Q: The target is a bacterial MoaF-like domain-containing protein: MTEKDRKLILDGKTIDYTYEGGWRFKVLFYNGLAAYQFLGDDGETVSNSNEDIPYNSRIIRDDLYHVVWHEKNIGDLVSLVIDTEKNRIHSAALLDYRGSKPILHFESGDIHDFSDE

The starting minibinder is: SMTRIEELLEEGRKILERFIKEGKVKEPRLVDVVHRALHEKFGPMPPPVASLILDAVRRMAEEMLK

A model of the two together, with the target as the first chain:
């Protein structure tokens, strides 16, 4: 992946959201990288799950972003569509993409905050 | 052989069984404890992966605590 494949349009943004199953996450974008944390119901950090992950993004239109990253060391790819007009996030993930039985998973959620740091 | 996802689920089940057998589970924190243990043993779980795993672990816990 080259630096030209990375769009830095989300640098300085943080997204705080809950998937429909009730699991809350925070994703931070900085210097062309992403970090994510698992949060408790009250927004307290339960764990720092990973950081310094290169990402690519595009603005599809005002209030609609697409971000993708993959984590080569674990073999998972994540695609997030961030809809700030409707405060929805839509994820697609290809789990275990180097393994014998990769899983394609879709899940949506509600955005609590999408802001500058 | 087991996939990584199958390994995460199997380990999650074992952690739940151990924690419940030790008599120390008050419902709202169990899945957080399992998440931390899985992260420590297997490394990071991206948010949609973690969500998938945690949904399954929660269902396991609900079945075990009936």

A: All structures and binding effects discussed here are computed predictions, not laboratory measurements.

Q: Step one is V31A/S51A. The binder's Val31, in helix 2, touches target Trp23, while Ser51, in helix 3, touches Tyr19 and hydrogen-bonds to Glu107. The pair would impair predicted recognition. True?

A: Not true; it stays about steady, and the parent sequence is kept. The alanines still reach those residues, so the serine's hydrogen bond seems dispensable.

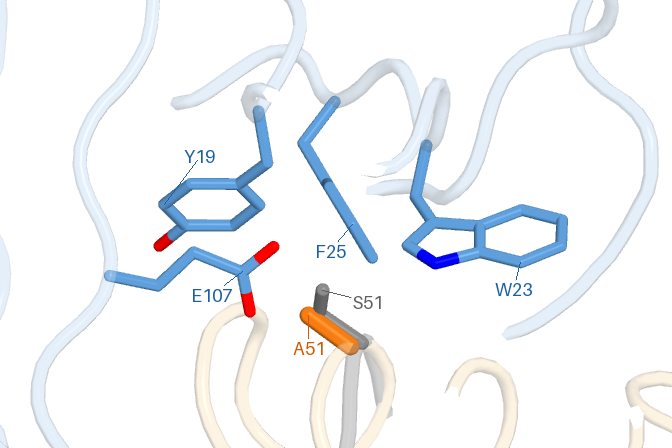
S51A near target Tyr19 and Glu107, with the old side chain gray, the new one orange and target residues blue. In every panel, a dashed line is a polar contact in that particular model; the text goes by what most predictions agree on, which may be fewer bonds.

Q: The binder's His35, in helix 2, hydrogen-bonds to target Ser47 and touches Phe38; Leu54, in helix 3, lies against Trp23 and Phe38. Is H35F/L54K a predicted gain, loss or neutral?

A: A large loss, with a shifted pose. Phe35 keeps only Phe38, and Lys54 only Trp23. Losing a hydrogen bond and putting charge beside aromatic rings may both hurt.

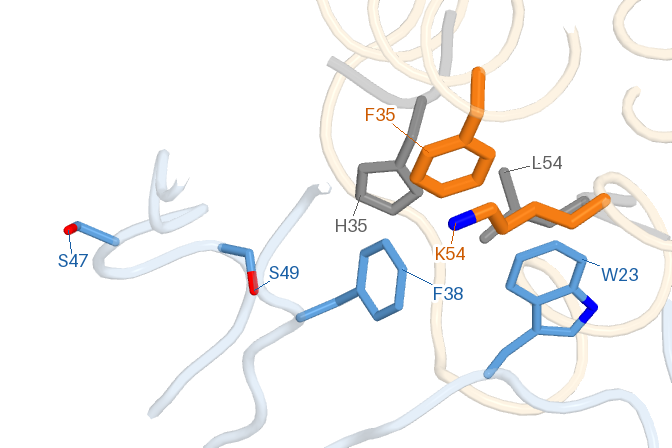
H35F/L54K beside target Trp23, Phe38 and Ser47.

Q: In binder helix 1, Arg4 and Glu6 form salt bridges with target Asp76 and Lys101. Should R4Y/E6Q go into affinity maturation?

A: No; it is predicted to undermine binding badly, leaving no reliable pose. Removing both charges may unmoor this helix.

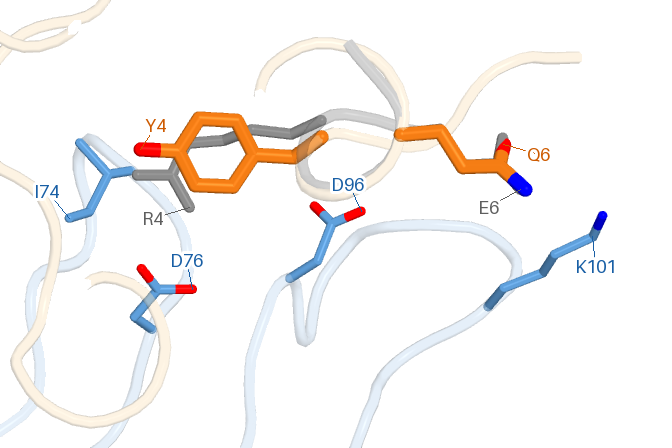
R4Y/E6Q overlaid on the parent's pose, near target Asp76 and Lys101.

Q: The binder's Asp32, in helix 2, touches target Val46; Val49, in helix 3, touches Asp76 and Leu95. Does D32Y/V49K compromise recognition?

A: No, predicted recognition improves, and this becomes the parent sequence. Tyr32 spreads across Trp23, Phe38, Gly40 and Val46. Lys49 keeps valine's contacts and forms a salt bridge with Asp76, which Arg4 gives up. Both the aromatic coverage and the new pairing could contribute.

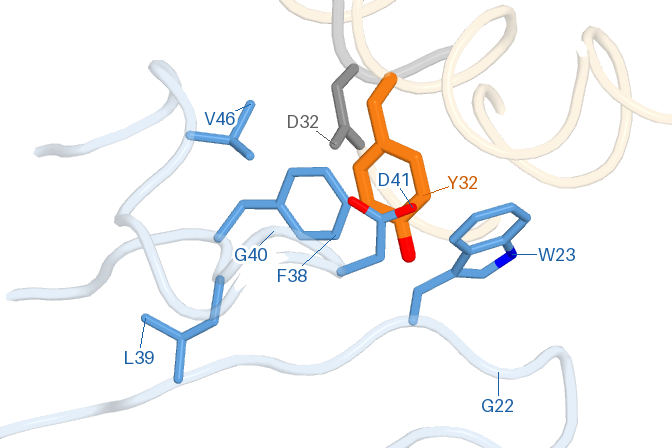
D32Y among target Trp23, Phe38, Gly40 and Val46.

Q: The binder's Ile5, in helix 1, meets target Ile103; Pro48, early in helix 3, meets Val78, Ala93 and His105. What is the net effect of I5L/P48W?

A: A large predicted loss in binding, with no convincing placement. Tryptophan may be too bulky for proline's niche, though leucine could share the blame.

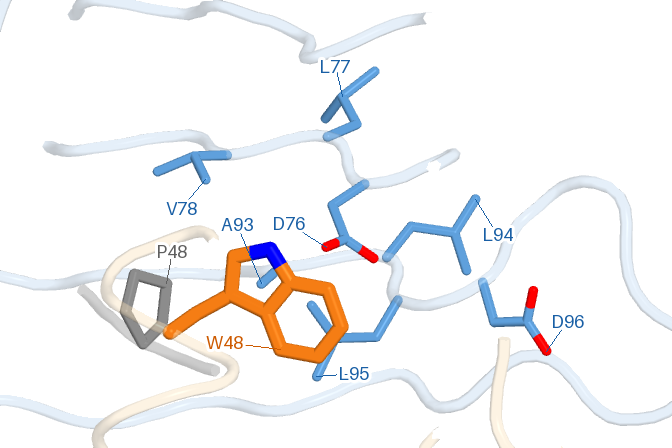
P48W overlaid on the parent's pose, near target Val78, Ala93 and Leu95.

Q: In binder helix 3, Leu52 rests on target His105, and Leu54 on Trp23 and Phe38. Choose one label for L52I/L54E: beneficial, detrimental or neutral.

A: Strongly detrimental in the prediction, with no dependable pose. Both charges tried at position 54 accompany losses, suggesting that this aromatic patch needs a nonpolar partner.

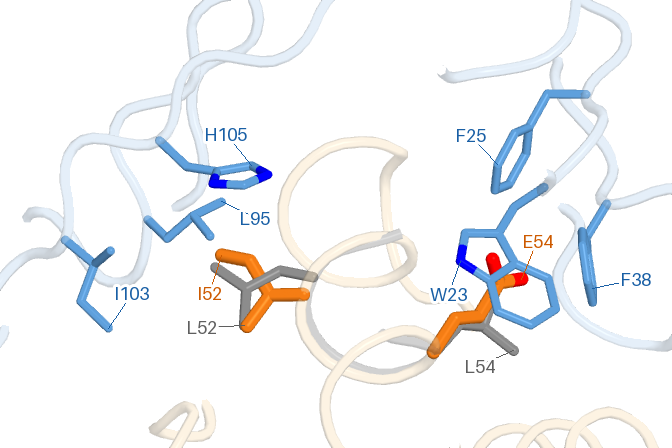
L52I/L54E overlaid on the parent's pose, near target Trp23, Phe38 and His105.

Q: The binder's Glu6 now only grazes target Lys101, and Leu52 still touches His105. E6M/L52Q would impair recognition. True?

A: True, it is predicted to suffer severely, and the pose is uncertain. Glutamine may suit leucine's spot poorly, while methionine cannot attract the lysine's charge.

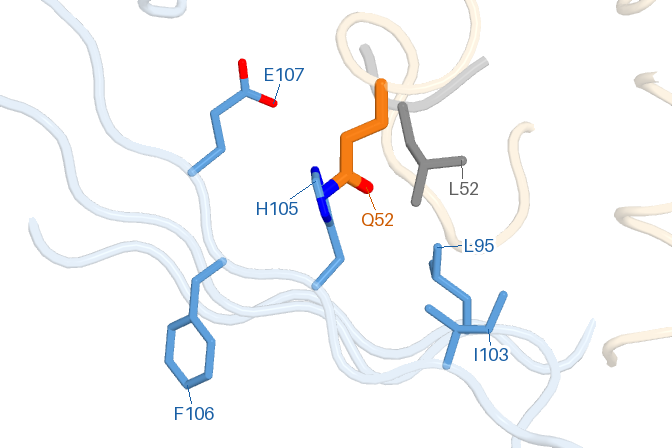
L52Q overlaid on the parent's pose, near target Leu95, Ile103 and His105.

Q: Pro46, in the binder loop before helix 3, touches target Tyr36, Glu71, Ile74, Asp76 and Val78. Leu54 covers Trp23 and Phe38. Label P46M/L54M as gain, loss or neutral.

A: A predicted gain, making this the parent sequence. Met46 keeps those contacts except Ile74 and adds a backbone hydrogen bond to Tyr36. Met54 retains both aromatics, and the binder's Tyr32 gains a hydrogen bond to target Asp41. Flexible nonpolar side chains may fit better, though neither mutation is tested alone.

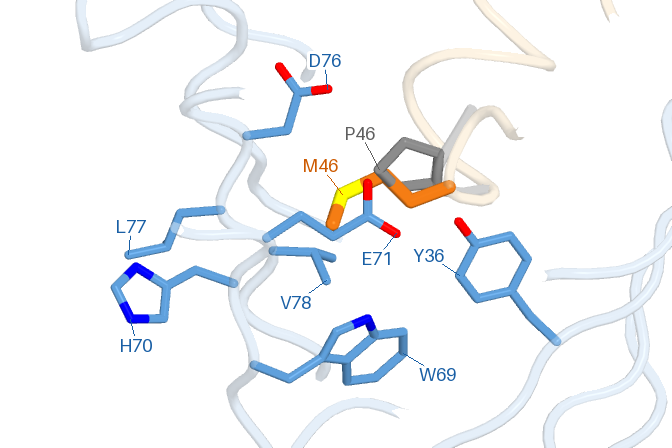
P46M among target Tyr36, Glu71, Asp76 and Val78.

Q: The binder's Arg36, in helix 2, brushes target Thr45 and Val46. Asp55, in helix 3, hydrogen-bonds to Trp23 but sits near the similarly charged Glu107. Does R36Y/D55Y belong in affinity maturation?

A: No; predicted binding falls sharply, without a trustworthy pose. Asp55's hydrogen bond may be worth more than relief from repulsion.

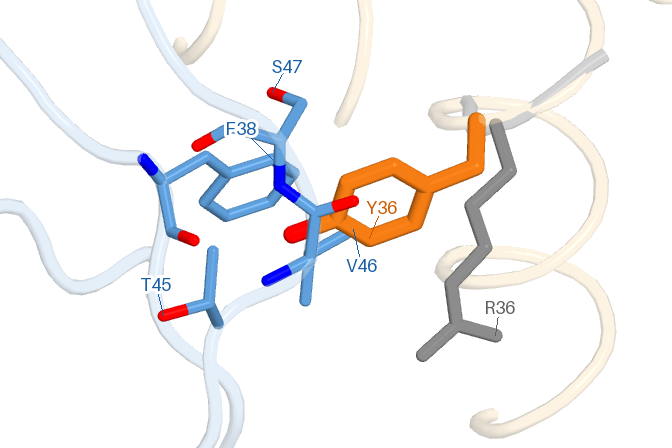
R36Y overlaid on the parent's pose, near target Thr45 and Val46.

Q: In the binder's loop, Pro44 touches target Tyr36, Ser49 and Asn50, while Met45 skims Tyr36. Does P44V/M45N compromise recognition?

A: Yes, heavily, according to the prediction; no clear pose emerges. Proline's rigidity may help shape this loop.

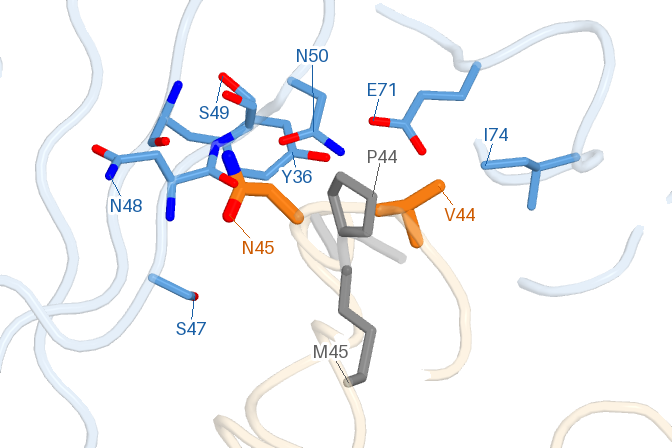
P44V/M45N overlaid on the parent's pose, near target Tyr36, Ser49 and Asn50.

Q: The binder's Ile5 contacts target Ile103, and Pro48 contacts Val78, Ala93 and His105. What net effect does I5E/P48A have?

A: A large loss in predicted binding. The pose moves, and neither new residue holds a steady contact. With both larger and smaller replacements faring badly, proline's shape may matter, but Ile5 changes each time too.

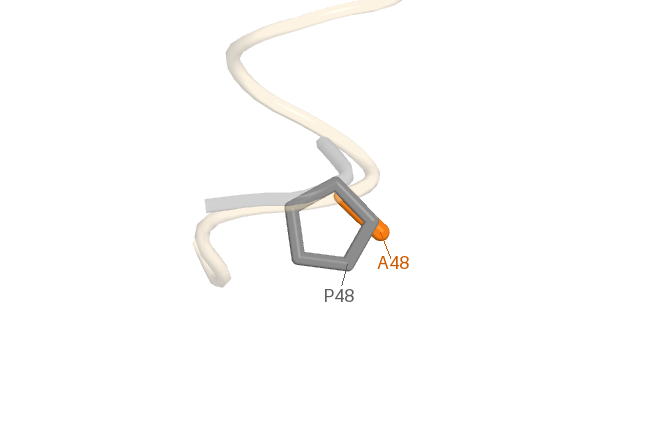
P48A with the old binder overlaid on the new pose and no target residue near enough to draw.

Q: The binder's Arg36 lightly touches target Thr45 and Val46, and Leu52 lies on His105. Is R36W/L52I beneficial, detrimental or neutral?

A: Detrimental, as modelled. Trp36 only brushes Val46, while Ile52 adds Leu95. The binder's Met46 loses its hydrogen bond to target Tyr36, but the contacts offer no clear explanation.

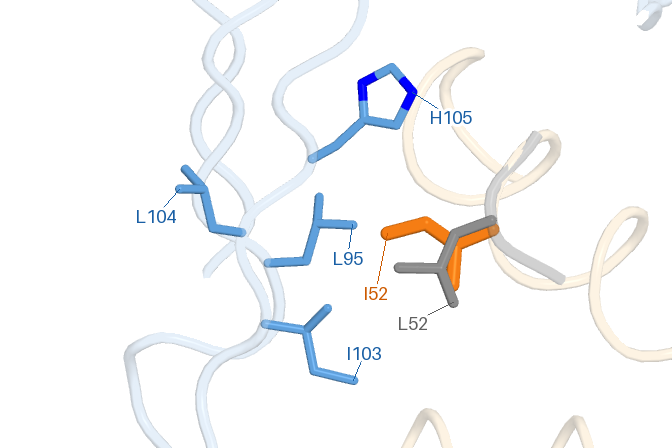
L52I beside target Leu95 and His105.

Q: The binder's His35 touches target Phe38 and Val46 and hydrogen-bonds to Ser47; Asp55 bonds to Trp23. H35I/D55H would impair recognition. True?

A: True; the predicted damage is large. Ile35 keeps only Phe38, and His55 trades Trp23 for Gly21 and a hydrogen bond to Glu107. The binder's Tyr32 also loses Trp23, Phe38 and Gly40, so the original hydrogen bonds may help align the helices.

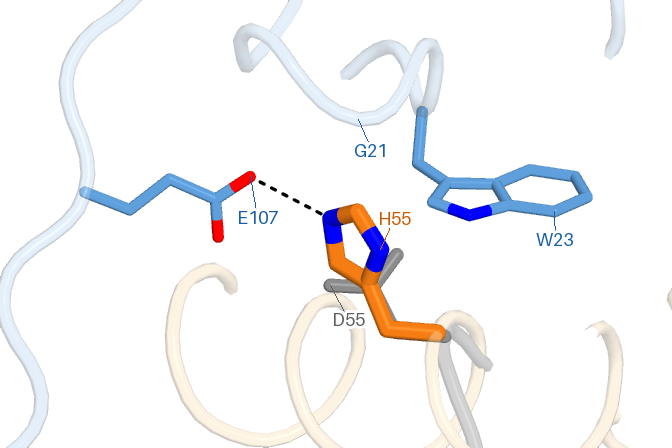
D55H near target Gly21, Trp23 and Glu107.

Q: The binder's Arg4 now hydrogen-bonds to the backbone of target Ile74, and Pro47, starting helix 3, nestles against Phe25 and Tyr36. Is R4S/P47I a gain, loss or neutral?

A: A large predicted loss, with no settled placement. Serine may lack arginine's reach, and isoleucine may fit the aromatic rings less well than proline.

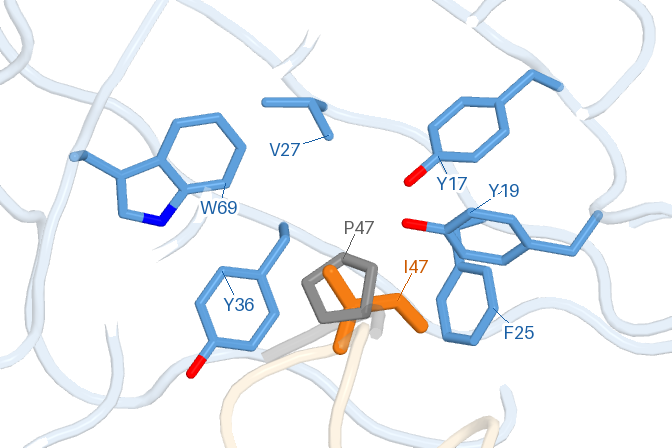
P47I overlaid on the parent's pose, near target Phe25 and Tyr36.

Q: The binder's Glu6 pairs with target Lys101 again, while Tyr32 covers Trp23, Phe38, Gly40 and Val46 and bonds to Asp41. Should E6N/Y32M enter affinity maturation?

A: No; it is expected to weaken binding. Asn6 replaces the salt bridge with a hydrogen bond to Lys101's backbone, and Met32 keeps only Phe38 and Val46. Either lost charge pairing or reduced coverage could be responsible.

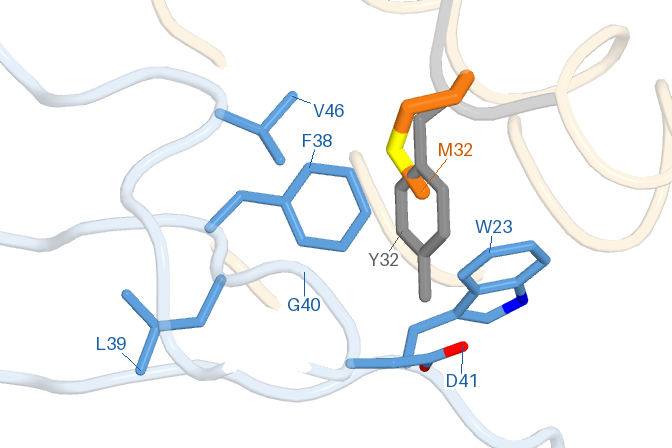
Y32M near target Trp23, Phe38, Asp41 and Val46.

Q: The binder's Pro44 meets target Tyr36, Ser49 and Asn50; Lys49 touches Leu95 and pairs with Asp76. Does P44V/K49H compromise recognition?

A: Yes, predicted recognition drops steeply, and no credible pose remains. Histidine, mostly uncharged, probably cannot sustain the salt bridge, though P44V also features in an earlier large loss.

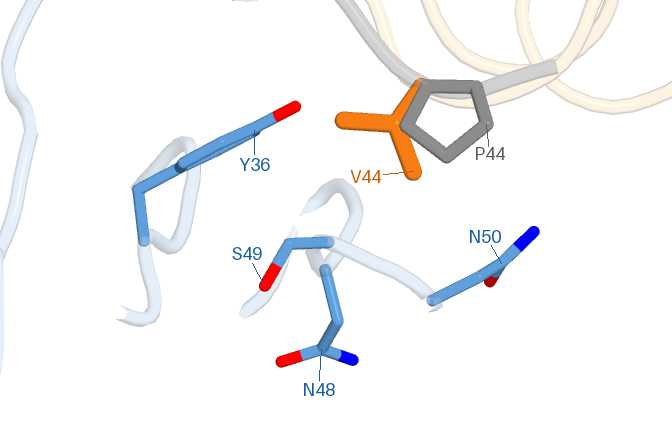
P44V overlaid on the parent's pose, near target Tyr36, Ser49 and Asn50.

Q: Which design is best overall?

A: The one carrying D32Y/P46M/V49K/L54M, predicted to bind far better than the start, with a confidently modelled interface: SMTRIEELLEEGRKILERFIKEGKVKEPRLVYVVHRALHEKFGPMMPPKASLIMDAVRRMAEEMLK

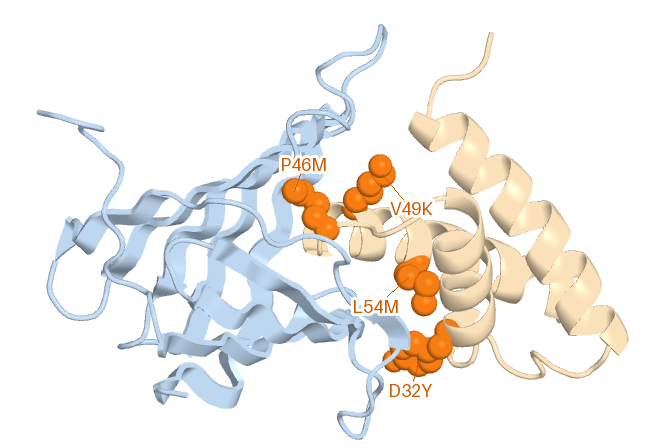
The final complex, target pale blue and binder pale orange, with the mutated side chains as orange spheres.

Q: What does this target want from a binder?

A: The predictions favor nonpolar coverage of its strands, supported by polar anchors. That means tyrosine at binder position 32 and methionine at 54 over target Trp23 and Phe38, methionine at 46 by Tyr36, and lysine at 49 facing Asp76.

They also favor keeping the binder's prolines at 44, 47 and 48, nonpolar Ile5 and Leu52, and the polar contacts of Arg4, Glu6, His35 and Asp55. Positions 31 and 51 tolerate alanine. Avoid charge at 54, aromatics at 36 and replacements for those prolines, bearing in mind that every mutation is paired, so each individual preference is an inference.